# Side-chain swaps in a minibinder against the UPF0102 protein SAMN03080601_01564

The binder covered a surface made up of one helix face, the neighbouring strand and loops, and the C-terminal tail of the target, the UPF0102 protein SAMN03080601_01564 from Bacteroidia. Hydrophobic side chains on this surface lay among both acidic and basic ones.

Target sequence: MADHNELGKLGEQKAYEYLVDKGYRIVARNWRFKHKEVDLIAYDGEILVVIEVRTRTSSKWEHPRESLTPSKIRFLVLAADEFLNRNKIDNRMRFDVVSCMPVDDDNWEIEHIEDAFTAQVE

Starting design, a 76-residue minibinder: SEEEAVEKLRYIKAAARYLYGRDGRGTNPLDPEHIAKFIRLFKKALAKLKDPELIKKYEKELKKLERLFRRALAQQ

The two are predicted to dock like this:
Amino acid sequence: MADHNELGKLGEQKAYEYLVDKGYRIVARNWRFKHKEVDLIAYDGEILVVIEVRTRTSSKWEHPRESLTPSKIRFLVLAADEFLNRNKIDNRMRFDVVSCMPVDDDNWEIEHIEDAFTAQVE
Amino acid sequence: SEEEAVEKLRYIKAAARYLYGRDGRGTNPLDPEHIAKFIRLFKKALAKLKDPELIKKYEKELKKLERLFRRALAQQ
């Protein structure tokens, strides 16, 4: 049985494969910003999508959006802005969650929530 | 602290860009009440800066937010 780090990497790979199969163009994986990582950055057509990948185990049900704390949302918004600046692009941004749960070694259940949150101040 | 103020200024700038795009050219409707709140919070954080280069940098960003606000009002 994989530990939490290994399971997270497997879930990330499954999310990557799912998005590629769905027609997304992945432009960054594990992109580092402020000592943290953005899991995936991809194009869905002309939309730059920042994707938070959540890996769940079969022993505990959680809603996919529950990983999105205000602190995490703030980080993702800042990271997306930095990515646009460094790459000199001005695409519309969207923030998605992909929730991955293993069913067995080779089978995973994927839930993709497009436009999972919006930015707020306060 | 000045560090906390800069972090808040960075976030408000990034949030406005996410919501409205650069120079308000995004697809979301411009909401003047929401933009006014951004400006109020931005000015409060800006007032805490002491470094002249940071003040100059974020005064430029404040002007962008104020232009966005005027465009939001013109669209009503």
């Amino acid at each position: 049985m994989a530990d939490h780090n290994e399971l997270g990497k497997l879930g990330e790979q499954k999310a990557y494969e799912y998005l590629v199969d769905k027609g997304y163009r992945i432009v960054a994986r594990n992109w580092r910003f402020k000592h943290k990582e953005v899991d995936l950055i991809a194009y869905d057509g002309e939309i730059l999508v920042v994707i938070e990948v959540r890996t769940r185990t079969s022993s505990k049900w959680e809603h996919p959006r529950e990983s999105l704390t205000p602190s995490k949302i703030r980080f993702l918004v800042l990271a997306a802005d930095e990515f646009l600046n460094r790459n000199k692009i001005d695409n519309r941004m969207r923030f998605d969650v992909v929730s991955c749960m293993p069913v067995d070694d080779d089978n995973w259940e994927i839930e993709h929530i497009e436009d999972a949150f919006t930015a707020q101040v306060e | 602290s000045e560090e906390e103020a800069v972090e808040k200024l960075r976030y408000i700038k990034a949030a406005a860009r996410y919501l409205y795009g650069r120079d308000g050219r995004g697809t979301n409707p411009l909401d003047p009440e929401h933009i006014a709140k951004f400006i109020r919070l931005f000015k409060k954080a800006l007032a805490k800066l002491k470094d002249p280069e940071l003040i100059k940098k974020y005064e430029k960003e404040l002007k962008k937010l104020e232009r966005l606000f005027r465009r939001a009002l013109a669209q009503q």

The binder met the target with its first helix, the following loop and its second helix. All structures and binding outcomes described here were computed, and none was measured. Each mutant was made from, and compared with, the best design up to that point, called the working design.

(1) R10P+Y11E changed adjacent residues in the binder's first helix. R10 had sat near the like charge of target K34, while Y11 had rested on target R74, V77, L78 and Q120 and hydrogen-bonded to the Q120 backbone. In this mutant, predicted recognition of the target was intact, and the working design stayed as it was. Neither new residue made a lasting contact, and the binder adopted a different pose. The result therefore said little about whether either swap suited the original arrangement.

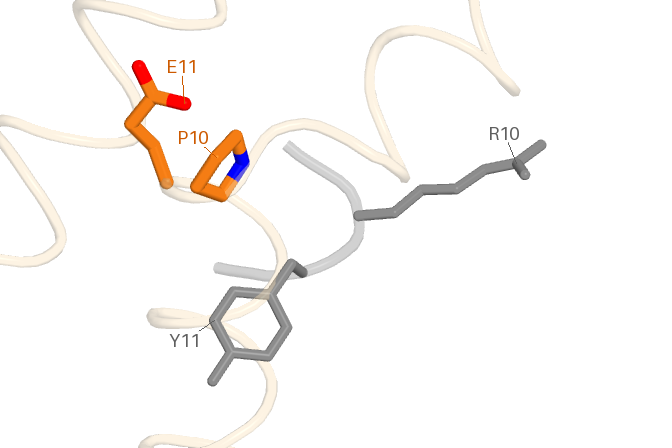
R10P+Y11E, with the old binder laid onto the new pose, old side chains in gray and new ones in orange; target residues, otherwise blue, were too distant to draw. Each close-up shows one of several predicted models, with close polar atoms joined by dashes; the text counts only contacts that most of the models share.

(2) A15I enlarged a first-helix alanine that had only grazed target V77 and A119. The predicted change in binding was a decrease, and the swap was dropped. The mutant could not be placed reliably on the target, possibly because isoleucine was too large for the space between the target's helix and tail.

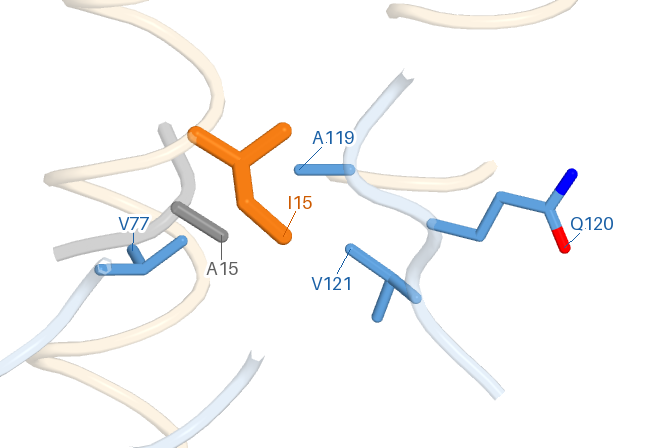
A15I with target V77, A119, Q120 and V121.

(3) A15W put tryptophan at the same position, again replacing the light contact with target V77 and A119. The mutant's affinity was estimated to be lower than that of the working design, which was retained. No dependable pose emerged. As with isoleucine, crowding was a plausible cause, since the rigid indole ring needs far more room than a methyl group.

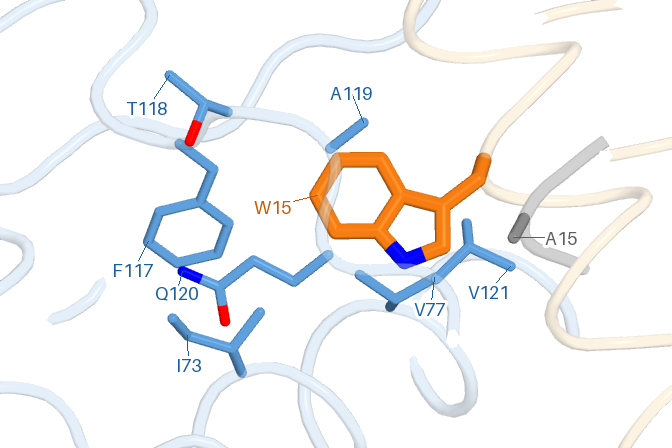
A15W with target I73, V77 and F117 through V121.

(4) K8E+A15V reversed the charge of binder K8, which had no persistent target contact, and put valine in place of the alanine beside target V77 and A119. With both swaps applied, binding was predicted to go up, and this mutant became the working design. E8 formed a salt bridge with target R74, and V15 nestled against target A119, Q120 and V121. Elsewhere, binder E7 gained a salt bridge to target R74 and contact with target L78, binder R10 paired with target E82, and binder A14 lost contact with target L78. Valine probably filled a space too tight for isoleucine or tryptophan, while glutamate complemented a positive charge, but neither swap was tested alone.

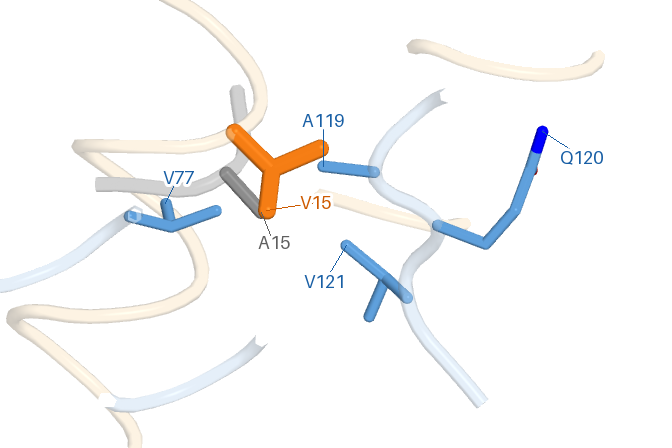
A15V with target V77, A119, Q120 and V121.

(5) Y11F removed the hydroxyl from the binder tyrosine that lay against target R74, V77 and L78 and hydrogen-bonded to the backbone of target Q120. Modelled recognition of the target was about the same, and the swap was not carried forward. F11 kept the packing without the hydrogen bond, which suggested that the ring mattered more than the hydroxyl.

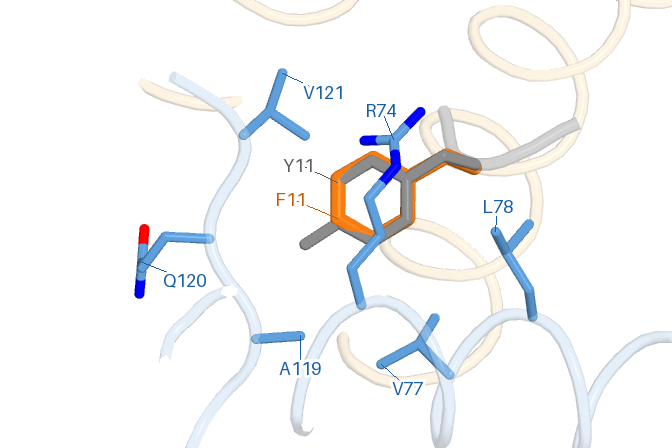
Y11F with target R74, V77, L78 and A119 through V121.

(6) A14N+R22N introduced two asparagines. A14, in the first helix, had sat against target D81, and R22, in the loop, had both leaned on target D90 and formed a salt bridge with it. The computed change in binding was a large decrease, and the pair was discarded. The mutant had no reliable placement. Crowding at position 14 or loss of the loop's charge pair could have contributed, and this mutant did not separate the two.

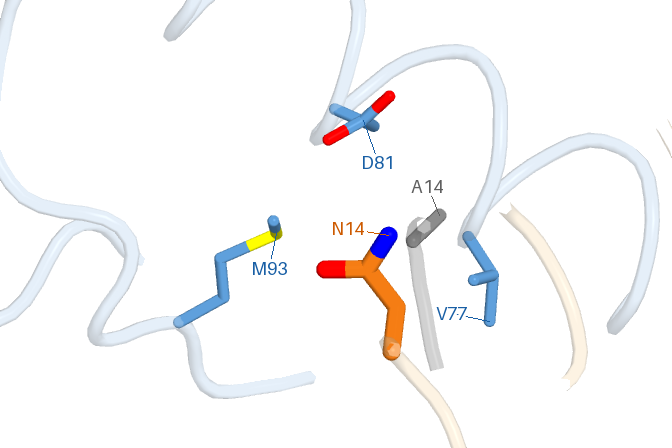
A14N with target V77, D81 and M93.

(7) Y11N put a short amide in place of the ring that covered target R74, V77 and L78 and bonded through its hydroxyl to the Q120 backbone. Affinity was estimated to be far lower than that of the working design, so tyrosine stayed. No well-defined complex was obtained. Asparagine was probably too small and polar to cover this largely hydrophobic patch.

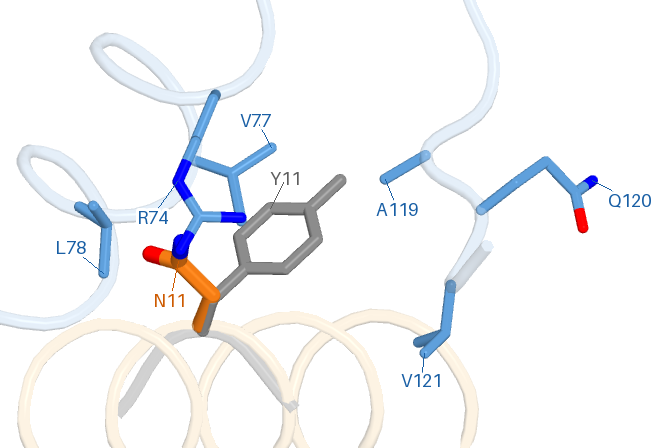
Y11N laid onto the earlier design's pose, with target R74, V77, L78 and A119 through V121.

(8) Y11D replaced the same tyrosine, with its contacts to target R74, V77, L78 and Q120, by a short acidic residue. With this swap, binding was predicted to go down sharply, and it was not kept. The binder's position was again uncertain. Any attraction to target R74 apparently failed to repay the lost packing. The earlier acidic swap here, Y11E, had been tolerated, but alongside R10P and in another pose.

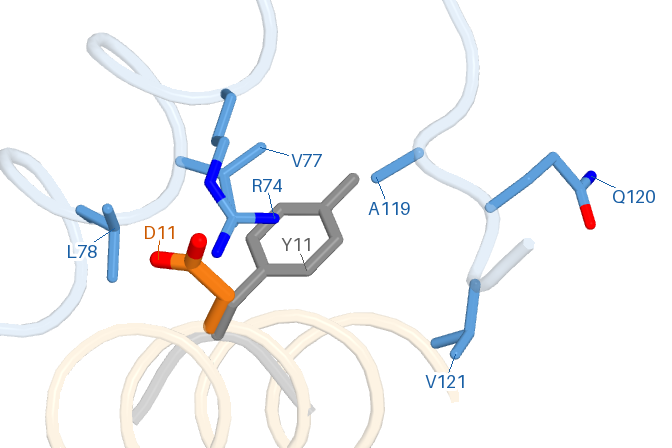
Y11D laid onto the earlier design's pose, with target R74, V77, L78 and A119 through V121.

(9) Y11V substituted a small hydrophobic residue for the tyrosine spanning target R74, V77, L78 and the Q120 backbone. Predicted recognition of the target was poorer, and the working design was unchanged. V11 still touched target R74 and L78 but lost V77 and the hydrogen bond. Contacts with the target's tail also thinned: binder V15 left Q120, binder K37 lost a hydrogen bond to the V121 backbone, and binder L41 left V121. Hydrophobic character seemed to preserve part of the ring's role, although valine lacked its reach.

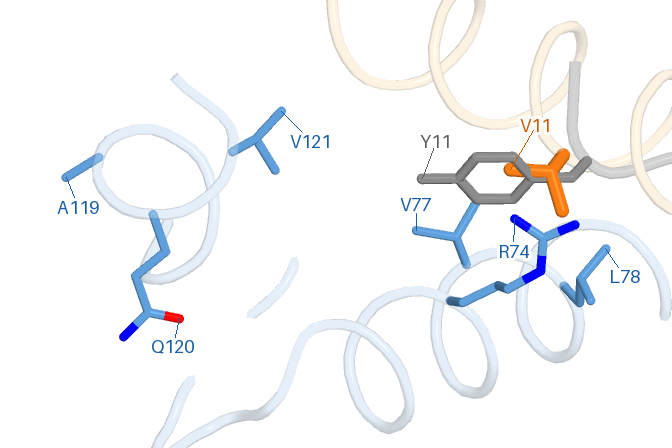
Y11V with target R74, V77, L78 and A119 through V121.

(10) Y11W+R17L enlarged the ring facing target R74, V77 and L78 and replaced a first-helix arginine that had lain along target L84 and M93 and hydrogen-bonded to the I89 backbone. The predicted change in binding was a decrease, and neither swap was retained. W11 kept the packing but not the hydrogen bond to target Q120, L17 found no steady partner, and binder E7 lost its salt bridge with target R74. Since Y11F had shed the same hydrogen bond without apparent cost, the missing arginine was a likely cause, though a penalty from tryptophan's bulk could not be excluded.

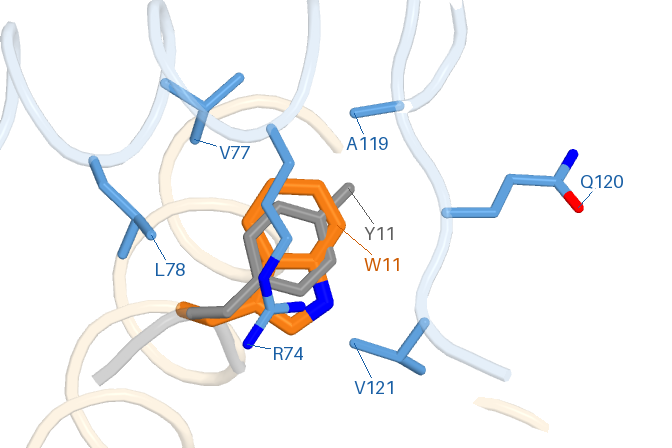
Y11W with target R74, V77, L78 and A119 through V121.

(11) R10D reversed the charge of a first-helix residue that formed a salt bridge with target E82. The mutant's affinity was estimated to be far higher than that of the working design, which it replaced. D10 merely brushed target L78, so direct contacts did not explain the gain. One possibility was electrostatic: R10 had been near target K34 in the starting design, and aspartate would have removed any remaining repulsion there.

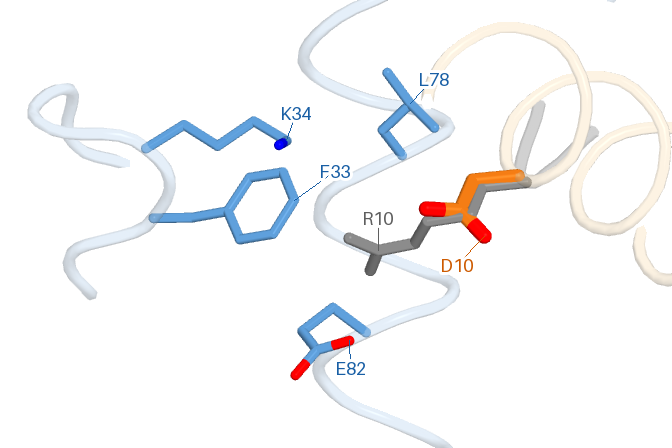
R10D with target F33, K34, L78 and E82.

(12) R17D reversed the charge of another binder arginine. In the working design, R17 formed salt bridges with target D81 and D90, lay against L84 and M93, and hydrogen-bonded to N85 and the I89 backbone. With the swap applied, binding was predicted to fall steeply, and arginine was kept. No trustworthy pose was found. Aspartate presumably could not span this network and brought a negative charge toward two target carboxylates.

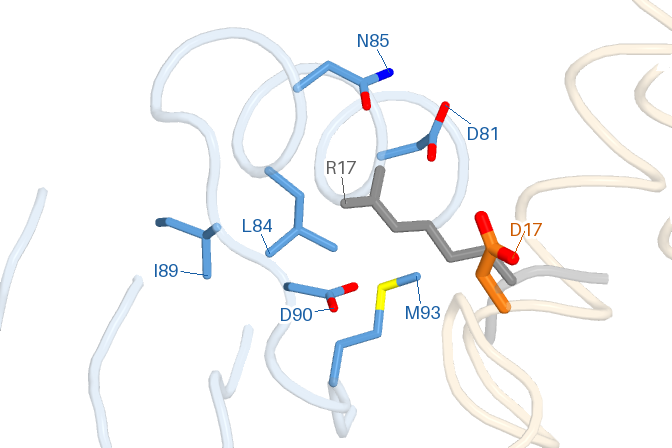
R17D with target D81, L84, N85, I89, D90 and M93.

(13) T27P altered a binder loop residue that rested on target R92. Predicted recognition of the target was intact but no better, so threonine remained. P27 made the same contact, suggesting that this site did not require a hydroxyl and could accept proline's restricted backbone.

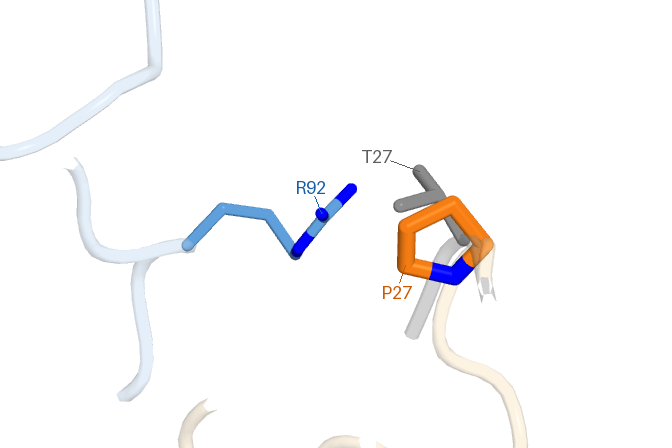
T27P with target R92.

(14) A14R placed a long, basic side chain where the binder's alanine sat against target V77 and D81. The computed change in binding was a large decrease, and the swap was rejected. The complex could not be modelled with confidence. Although arginine might in principle pair with target D81, the helices probably approached too closely here to admit it.

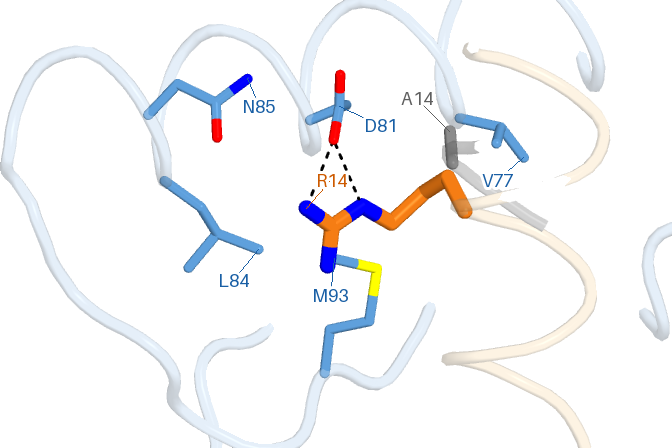
A14R with target V77, D81, L84, N85 and M93.

(15) F38M exchanged a ring in the binder's second helix, in contact with target V121, for a flexible hydrophobic chain. Affinity was estimated to be higher than that of the working design, and the swap was carried forward. M38 still touched target V121. In addition, binder H34 gained contact with target Q120 and a hydrogen bond to the V121 backbone, and binder K37 settled against target V121. Methionine may have let the second helix fit more closely around the target's tail.

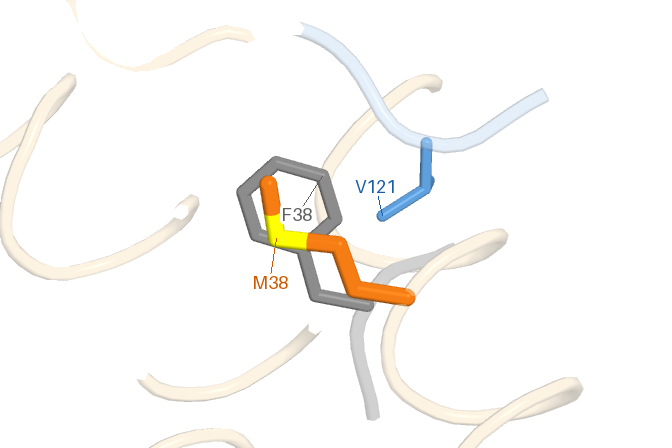
F38M with target V121.

(16) A14L put a larger hydrophobic residue in place of the alanine facing target V77 and D81. With this swap, binding was expected to go down sharply, and alanine stayed. L14 touched the same residues, but binder E7 lost its contacts with target R74 and L78, and binder K13 lost its salt bridge with target D81. Leucine seemed to act as a wedge between the helices. The asparagine and arginine mutants were also consistent with a size limit at this position.

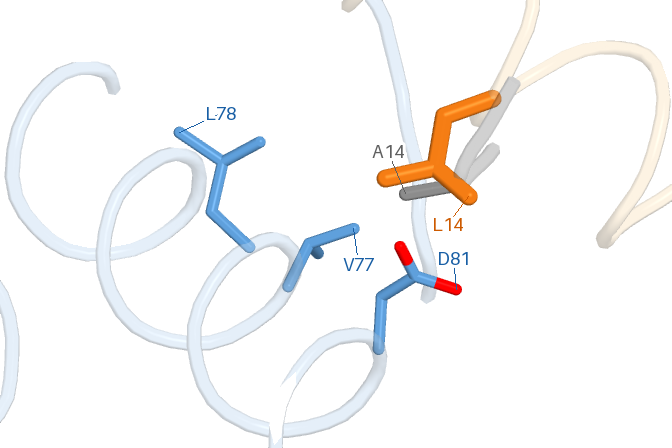
A14L with target V77, L78 and D81.

(17) R22T shortened the binder loop residue that lay against target D90 and formed a salt bridge with it. Modelled recognition of the target was essentially unchanged, and the swap was not adopted. T22 hydrogen-bonded to target D90, which apparently sufficed. This pointed to position 14 as the likelier source of the loss in A14N+R22N, although R22N was never examined alone.

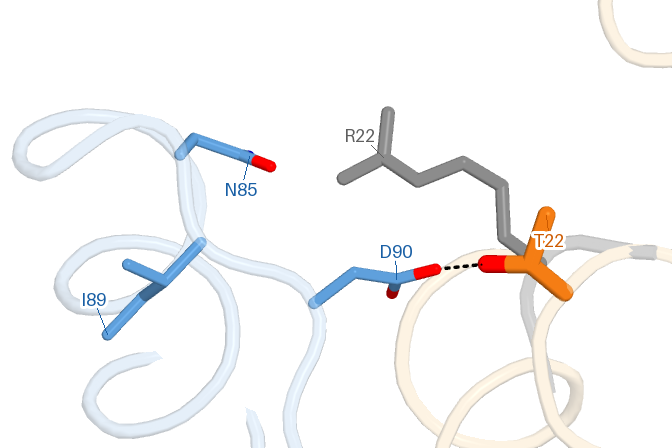
R22T with target N85, I89 and D90.

(18) R17L+K37E changed a basic residue in each of the two contacting helices. R17 had engaged target D81, L84, N85, I89, D90 and M93, while K37 had lain along target V121 and E122 and hydrogen-bonded to the E122 backbone. The predicted change in binding was a large decrease, and the working design stood. The mutant had no credible pose. Leucine could not supply arginine's polar bonds, and glutamate may have been repelled by the target's acidic C-terminus, but their shares of the loss were unresolved.

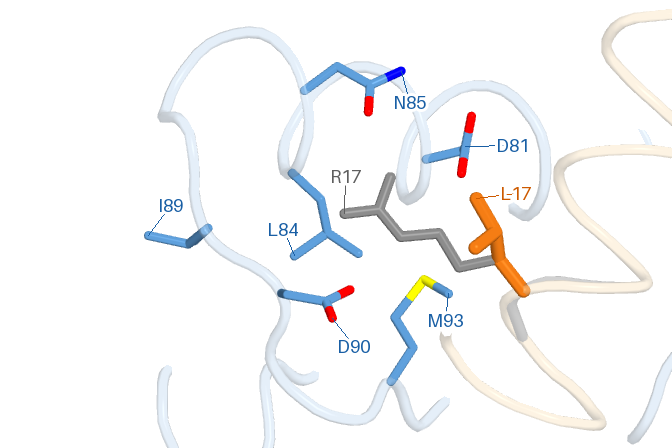
R17L laid onto the earlier design's pose, with target D81, L84, N85, I89, D90 and M93.

The best design of the series carried K8E+R10D+A15V+F38M. Its predicted binding ranked far above that of the starting design, and its interface was modelled with confidence.

Final sequence: SEEEAVEELDYIKAVARYLYGRDGRGTNPLDPEHIAKMIRLFKKALAKLKDPELIKKYEKELKKLERLFRRALAQQ

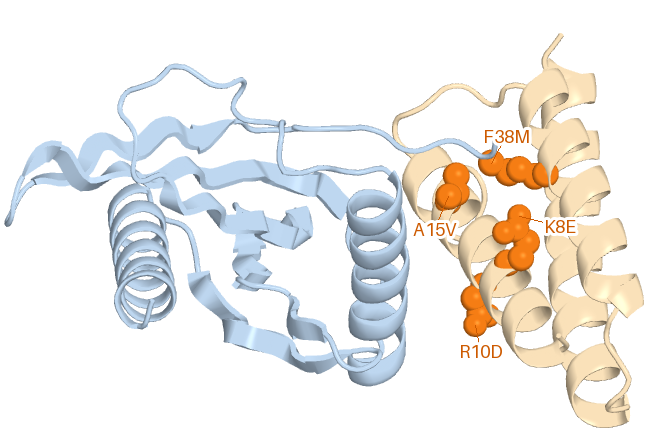
The whole final complex, with the target in pale blue, the binder in pale orange and the side chains that differ from the start as orange spheres.

Overall, the predictions favored a first helix anchored by an aromatic ring at position 11, either tyrosine or phenylalanine, over target R74, V77 and L78, and by arginine at 17, reaching target D81 and D90. Between these, they favored alanine at 14 and, as tested together with E8, valine at 15. Binder Y18 lay against target M93, F95, T118 and A119 but was never varied. Acidic residues suited the early part of this helix, with glutamates at 7 and 8 facing target R74 and aspartate preferred to arginine at 10. In the second helix, the predictions favored methionine at 38, which joined binder I12, V15, H34, K37 and L41 around target V121. The loop was more permissive, accepting threonine at 22 and proline at 27. The changes to avoid in this pose, according to the predictions, were enlarging position 14, exceeding valine's size at 15, placing a small aliphatic or short polar residue at 11, and giving up the arginine at 17.